A nanobody against methylated-DNA--[protein]-cysteine S-methyltransferase

The nanobody covered a patch formed by the N-terminal helix and neighbouring loops of methylated-DNA--[protein]-cysteine S-methyltransferase, a DNA repair protein. The middle of this surface was hydrophobic, and lysines lined its rim. Every structure and binding outcome described here was computed, and none came from measurement.

Target sequence: MTKKTEFEKAVLVATFKIPKGKVSTYKKIAEKIGRPRAYRAVGNALHKNPLAPVVPCHRVVKSDGGFGGERRGAESRRSLLEKEGIPTENGRVTISEDIVV

Starting nanobody: QVQLVESGGGMVQPGGSLRLSCAASGFTLSGNFLSWVRRAPGKGPEWVSTIIDDDDATSYADSVKGRFTISRDNAKNTLYLQMNSLKPEDTALYYCTAYVFYPDPDYDSGPLYWGQGTQVTVSS

Folding the sequences together gives this model.
Amino acid sequence: MTKKTEFEKAVLVATFKIPKGKVSTYKKIAEKIGRPRAYRAVGNALHKNPLAPVVPCHRVVKSDGGFGGERRGAESRRSLLEKEGIPTENGRVTISEDIVV
Amino acid sequence: QVQLVESGGGMVQPGGSLRLSCAASGFTLSGNFLSWVRRAPGKGPEWVSTIIDDDDATSYADSVKGRFTISRDNAKNTLYLQMNSLKPEDTALYYCTAYVFYPDPDYDSGPLYWGQGTQVTVSS
């Protein structure tokens, strides 16, 4: 498995394991996979995610609770999280230790 | 040449059970993302279940949770779906799919591969 393929797989595996009712951040995913500075690359891998929502990339948000990417995609991801019981305010996830993994 | 061949479909009465099999060739199941997807008559694809990697992490659609069990046998390179307490709404063509992570640096992560499907019909 190449370094590029290993990175993409690690991102998807870490994301798959985020339970319903929880979120993570691009930064935390990067840290979990041993690539703490690669949070932009995590975003790119999740943007290409061919397994959404099975690999729940909608559960990965910015550190401030914001949604990355295009506006329509961000609105769709917020709607999915709200259906899962994640608190949102002013278009952002309300970050707390209770919901961030 | 990745191939996925499903089998084990058939007709059963409501409340019955079936076990679907998916024989894989051209790649090993270990280290890849494996799913069952179904198409009911007149509907688009509906994801059923996924199993990933060697740590046996699994996920299920709400509609099948508690009734269906995804599993694999790496020695036989075969994916399974045990379906219990079947309902008429489970009637569908069931497909095995794989997202394969290639070791070759000239490959991006591959497309989803699909089998031909196996028919499950639940009716009284």

Residues are numbered sequentially along each chain, without an antibody scheme. In the starting model, the binder's F33 in CDR1 lay against target L12, V13, L51 and V55. CDR2 gathered around target F16, while CDR3 reached the beginning of the helix and the loop at target P50 and L51. Binder aspartates paired with the rim lysines. This design was the first baseline, and each variant was made from the baseline of the time, replacing it only if it fared better.

The first variant combined T58->M in CDR2 with D106->G in CDR3 and was predicted to strengthen binding. Methionine, like threonine, only grazed target F16. D106 had lacked a steady partner, whereas glycine brushed target T2, and binder F33 gained packing against target F16. Glycine may have let the loop settle differently, but neither substitution could be credited alone. Both entered the baseline.

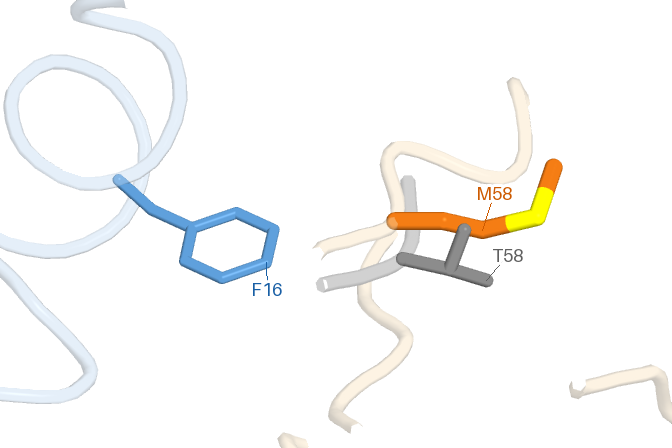
T58->M beside target F16, with the old side chain in gray, the new one in orange and the target in blue. Here and below, any dashes link polar atoms that lie close in one sampled model; the description keeps to bonds found in a majority of the models.

A57->E in CDR2 with F101->M in CDR3 was predicted to weaken binding greatly. A57 had rested on target F16 and K17, and F101 on target T5, K9 and L12. The variant could not be placed reliably on the target. Losing the flat ring or putting a charge beside target F16 could each have been responsible, and the baseline stood.

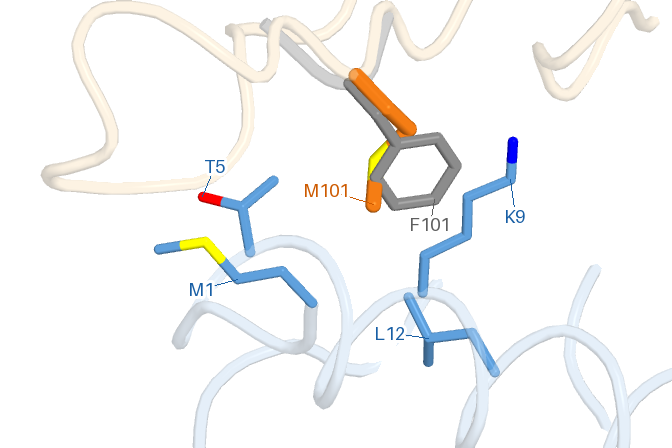
F101->M with target M1, T5, K9 and L12.

On its own, L112->H in CDR3 was predicted to strengthen binding, and it was carried forward. Leucine had made glancing contact with target L51, and histidine lightly met both P50 and L51. A hydrogen bond from binder Y99 to target E8 disappeared. The gain belonged to this substitution, although the contacts did not explain it.

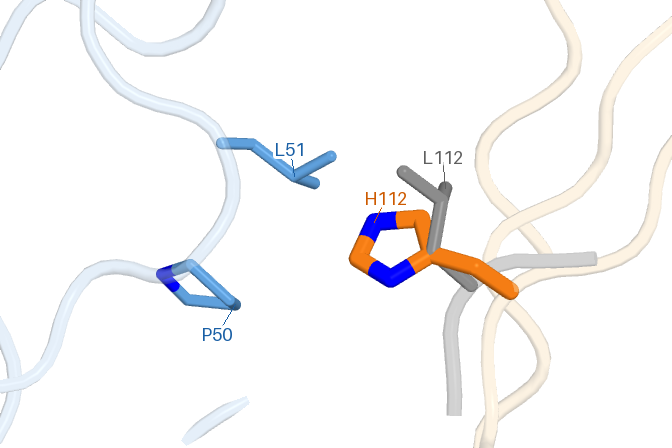
L112->H beside target P50 and L51.

Pairing D53->M in CDR2 with F101->D weakened predicted binding severely and left no dependable model of the complex. D53 had only skimmed target V13 and K17, while F101 had packed against target M1, T5, K9 and L12. Aspartate is short and costly to remove from water, so it was probably a poor replacement for the ring, even near a lysine. Neither substitution was kept.

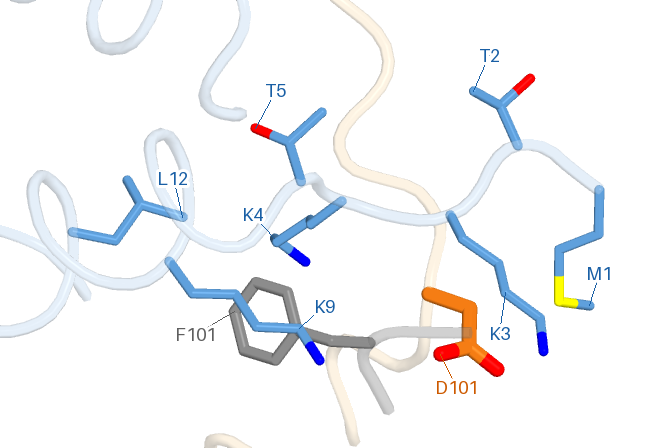
F101->D among target residues including M1, T5, K9 and L12.

The variant carrying I52->Q in CDR2 and F101->L was also predicted to bind far more weakly than the baseline. Its position on the target was uncertain. Glutamine brought a polar amide to a site that had covered target V13 and F16, while leucine kept position 101 hydrophobic but changed its size and shape. Either could have disrupted the packing.

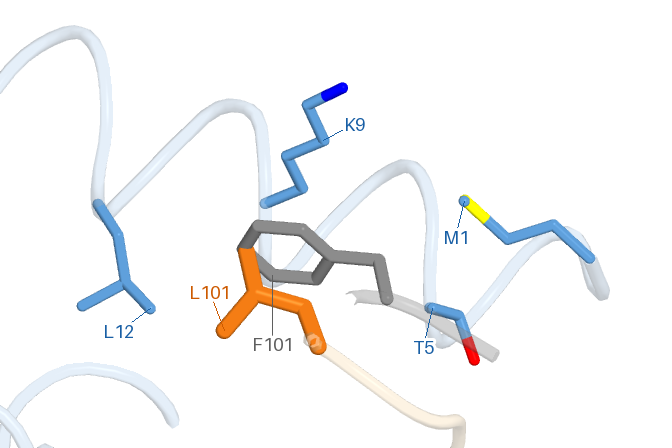
F101->L with target M1, T5, K9 and L12.

Two CDR3 substitutions, Y102->A and P111->G, were together predicted to strengthen binding. Tyrosine had scarcely reached target T5, whereas alanine packed against target M1. Position 111 had no lasting target contact before or after, but its neighbour H112 gained a hydrogen bond to the backbone of target P50. Removing a bulky ring and a rigid proline may have let the loop fit more closely. The pair joined the baseline.

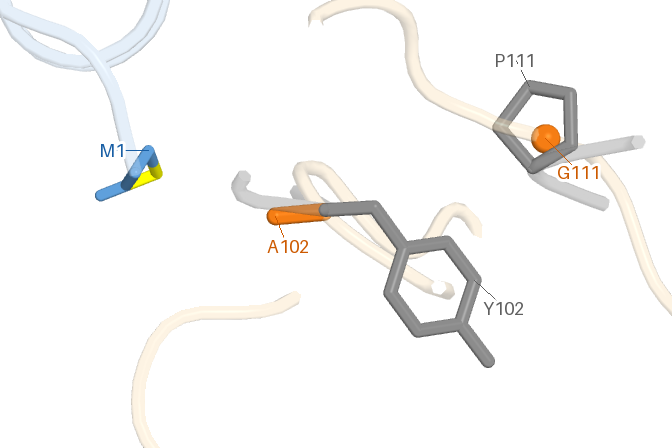
Y102->A and P111->G with target M1.

M58->S left predicted binding essentially unchanged, so methionine stayed. Both side chains made only marginal contact with target F16. That a small polar residue could stand in for a long hydrophobic one suggested that this position contributed little.

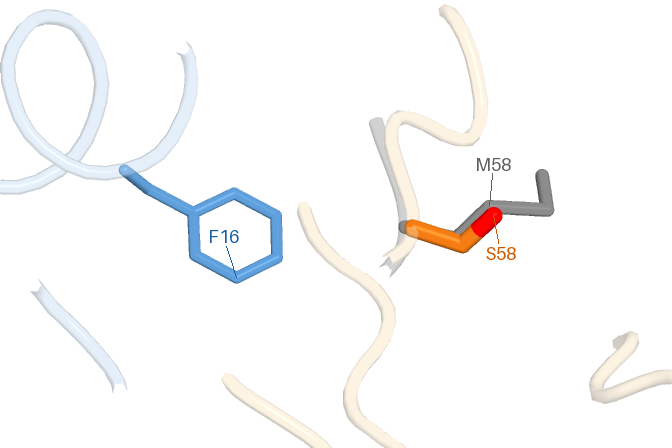
M58->S beside target F16.

With D55->N in CDR2 and F101->T, binding was predicted to weaken sharply. Neutral asparagine lost the salt bridge to target K17 and found no steady alternative. Threonine kept contact with target T5 but gave up M1, K9 and L12. A charge pair and much of a packing surface thus vanished together, and their costs could not be separated. The variant was dropped.

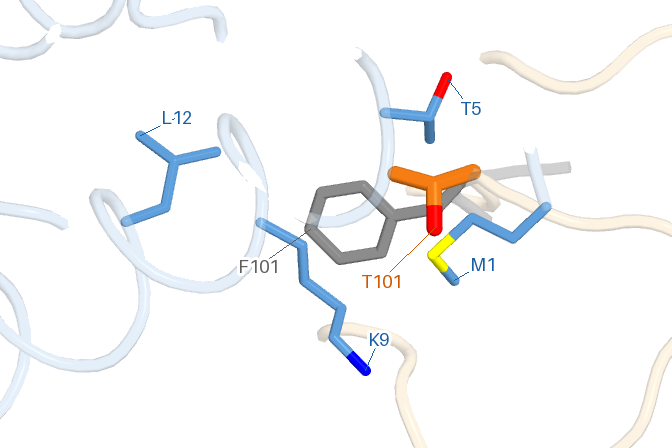
F101->T with target M1, T5, K9 and L12.

A102->F together with H112->W was predicted to weaken binding, and the baseline held. Tryptophan preserved the hydrogen bond to the backbone of target P50 and the packing on L51. Phenylalanine merely brushed target M1 and T5, where alanine had sat against M1. Elsewhere, binder P105 gained packing on target T2, and binder S109 a hydrogen bond to target E8. The contacts gave no clear account of the decline, though the larger rings may have been harder to accommodate.

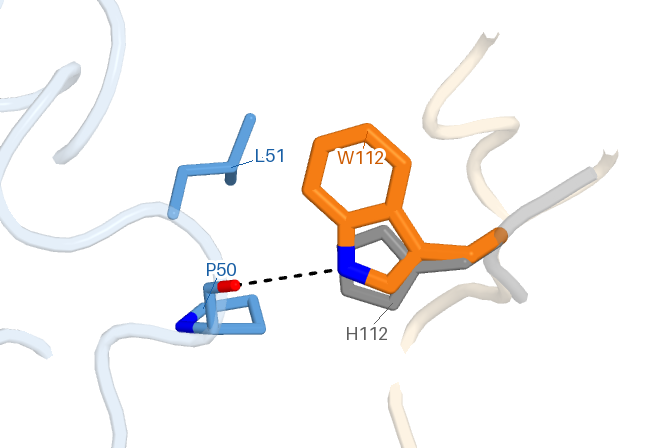
H112->W beside target P50 and L51.

Combining D54->M in CDR2 with F101->Q brought a large predicted loss of binding and was not retained. No trustworthy bound arrangement emerged. D54 had been only loosely associated with target K9, V13 and K17, so exchanging the well-packed F101 ring for a polar amide seemed the likelier cause, although it was not isolated.

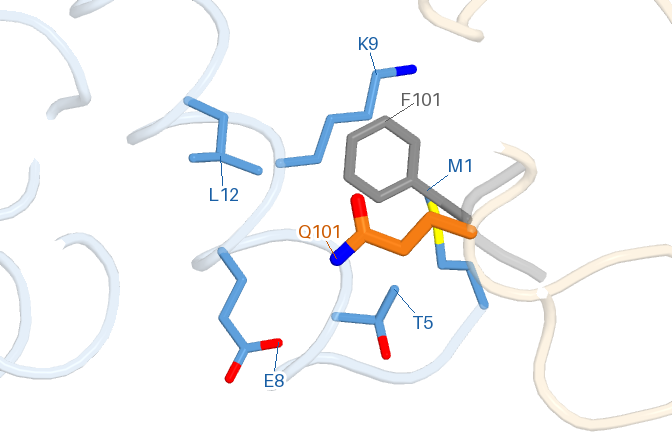
F101->Q, with the variant laid onto the earlier design's pose, near target M1, T5, E8, K9 and L12.

In CDR1, G31->E and F33->N were jointly predicted to weaken binding greatly, and both were discarded. The G31 backbone had hydrogen-bonded to target K9, and F33 had bridged helix and loop through target L12, V13, F16, L51 and V55. The variant had no reliable placement from which to read new contacts, but a small polar asparagine was unlikely to fill that hydrophobic site.

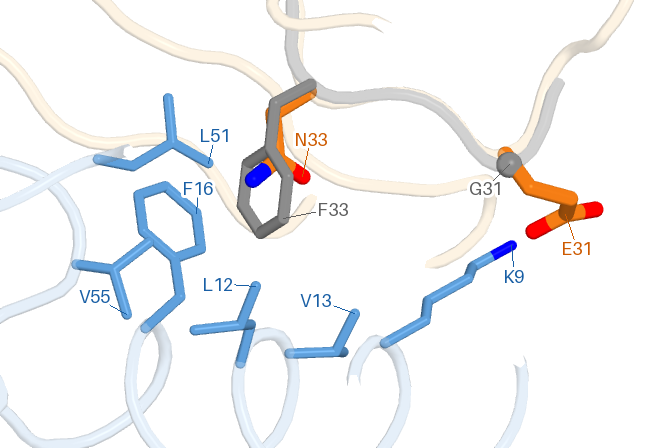
F33->N and G31->E, laid onto the earlier design's pose, with target K9, L12, V13, F16, L51 and V55.

The single substitution D54->E made no appreciable difference to predicted binding and was not adopted. The longer glutamate packed against target K9 and formed a salt bridge with it, where aspartate had barely made contact. Water competes for exposed charges, and ordering flexible side chains has a cost, which may explain why the new pair brought no benefit.

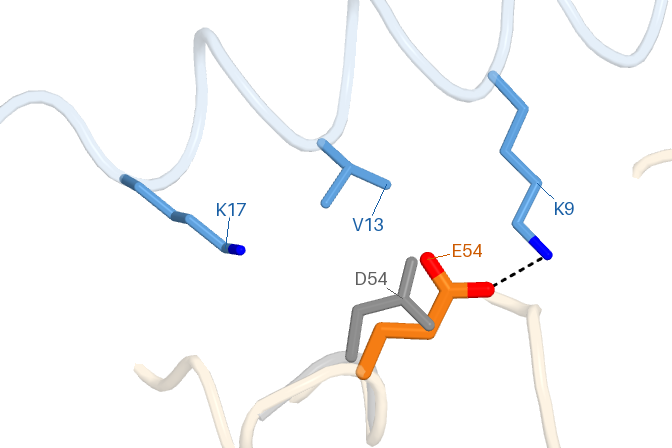
D54->E with target K9, V13 and K17.

When F33->Y was paired with S59->R in CDR2, predicted binding weakened drastically. Tyrosine still packed on target L51 and V55, but hydrogen bonds to the backbone of L12 and V13 replaced the packing along the helix. Arginine kept serine's contact with target F16 and bonded to its backbone, yet came close to the target's own R59. Binder A57 also lost its packing on target K17. A buried hydroxyl, charge repulsion or both probably outweighed the new bonds, and the baseline remained.

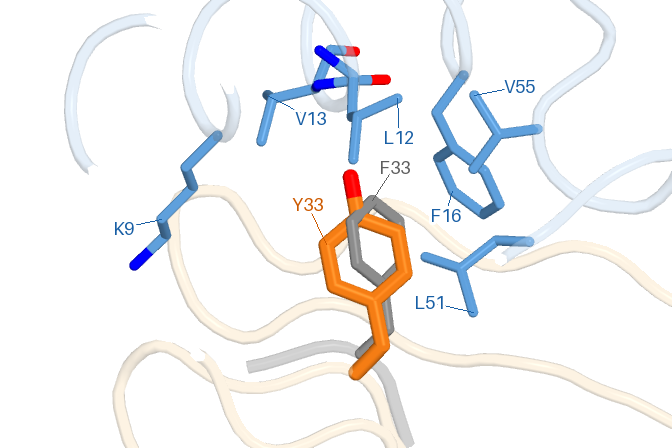
F33->Y with target K9, L12, V13, F16, L51 and V55.

A57->Y with H112->D was predicted to weaken binding and was set aside. Tyrosine maintained the packing on target F16 and K17 and added a hydrogen bond to the K17 backbone. Aspartate, however, lost histidine's hold on target P50 and L51. That loss offered the simpler explanation, leaving the effect of tyrosine alone unknown.

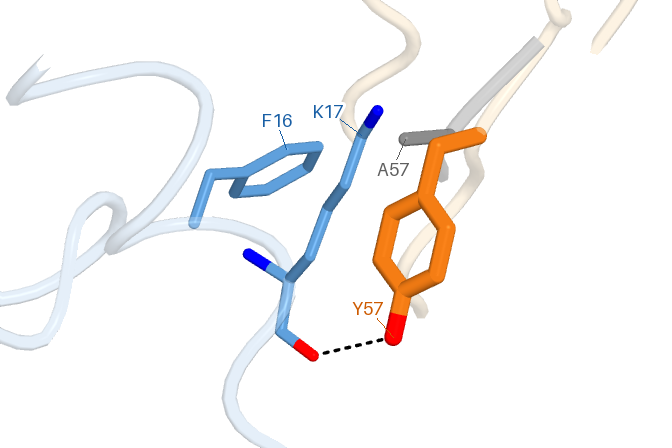
A57->Y beside target F16 and K17.

For I52->N and the CDR3 substitution D108->H, the prediction was weaker binding than the baseline. Asparagine stayed against target F16 but lost V13. D108 had hydrogen-bonded to target T2 and T5 and packed on T2, whereas histidine made no persistent contact, and binder F101 parted from target M1. Both the reduced hydrophobic cover and the looser hold on the target's N-terminus may have mattered.

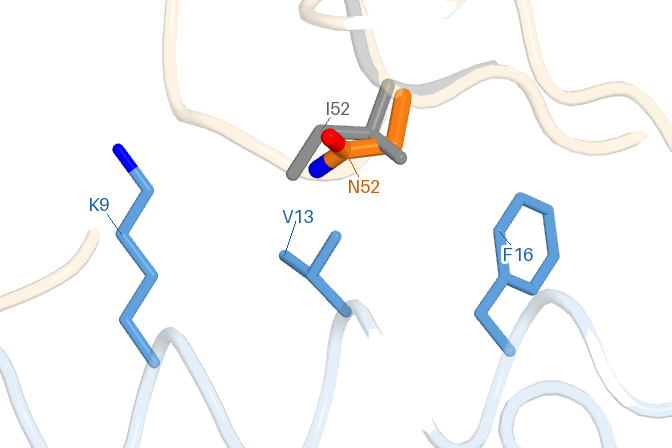
I52->N with target K9, V13 and F16.

F33->L and D54->V together were predicted to weaken binding by a wide margin, and neither was kept. Of the ring's target partners, leucine retained only L51. Valine lost the faint contacts of D54, and binder F101 no longer packed on target M1. The shrunken contact at position 33 suggested that hydrophobicity was insufficient without the breadth of the ring.

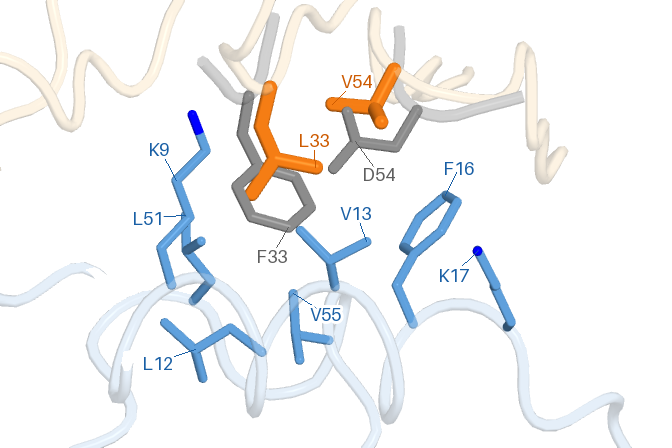
F33->L and D54->V with target K9, L12, V13, F16, K17, L51 and V55.

A variant with G31->R and, in CDR3, Y99->W had far weaker predicted binding and was rejected. Arginine kept the backbone hydrogen bond to target K9 but placed a positive charge beside that lysine. Tryptophan lay on target P50 and L51 as tyrosine had. Meanwhile, binder F33 lost target F16, and binder H112 lost its bond to target P50, suggesting that repulsion or added bulk had disturbed the wider fit.

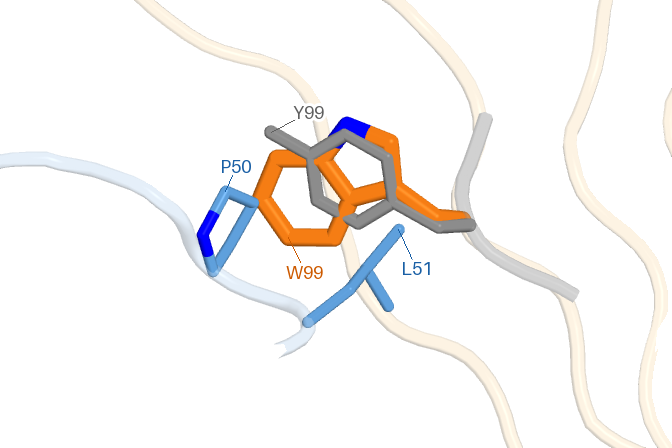
Y99->W beside target P50 and L51.

M58->T and H112->L, which restored two starting residues, were predicted to weaken binding, so the baseline was unchanged. Position 58 still grazed target F16, but leucine lost both the hydrogen bond to target P50 and the packing on L51. Given the earlier single substitutions at these positions, the loss of histidine was the more probable cause.

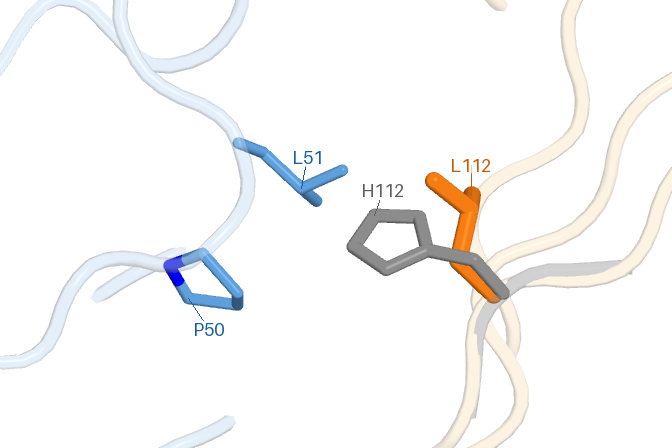
H112->L beside target P50 and L51.

T50->W in CDR2, made alone, was predicted to weaken binding greatly and was not carried forward. Both residues packed against target F16 and V54, so a change of partners could not explain the result. Most plausibly, the indole was too large for a space that threonine fitted.

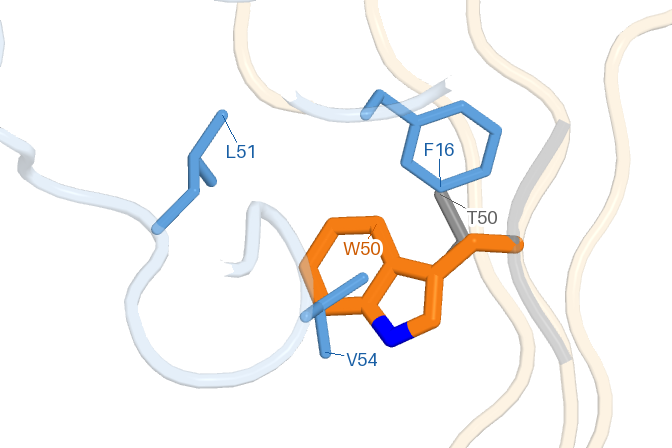
T50->W with target F16, L51 and V54.

The best design overall carried T58->M, Y102->A, D106->G, P111->G and L112->H. It was predicted to bind far more strongly than the starting nanobody, and its interface was modelled with confidence.

Final nanobody: QVQLVESGGGMVQPGGSLRLSCAASGFTLSGNFLSWVRRAPGKGPEWVSTIIDDDDAMSYADSVKGRFTISRDNAKNTLYLQMNSLKPEDTALYYCTAYVFAPDPGYDSGGHYWGQGTQVTVSS

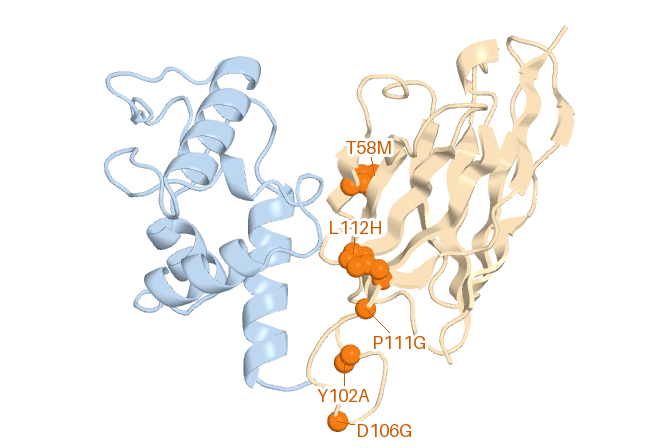
The whole final complex, with the target in pale blue, the binder in pale orange and the side chains that differ from the start as orange spheres.

The predictions favored a binder with phenylalanine at position 33, spanning target L12, V13, F16, L51 and V55, and at position 101, covering target M1, T5, K9 and L12. Every variant that replaced either ring fared far worse, although each also carried a second substitution. Around target F16 they favored a compact T50 and, less certainly, a hydrophobic I52, alongside the small A57 and S59. On the target loop, binder W47 and Y99 supplied packing, and histidine was preferred at binder position 112, where it came to bond with the backbone of target P50. Small residues at binder positions 102, 106 and 111 accompanied gains, perhaps by helping CDR3 settle.

At the rim, the favored design paired binder D55 and D62 with target K17 and K20, binder D108 with target T2 and T5, and the backbone of binder G31 with target K9. Binder positions 54 and 58 tolerated the single substitutions tried. The predictions argued against polar or smaller replacements at the hydrophobic anchors, bulk at position 50, and positive charges beside target K9 or R59. An added hydrogen bond or salt bridge did not ensure stronger predicted binding, and every gain left the central hydrophobic packing in place.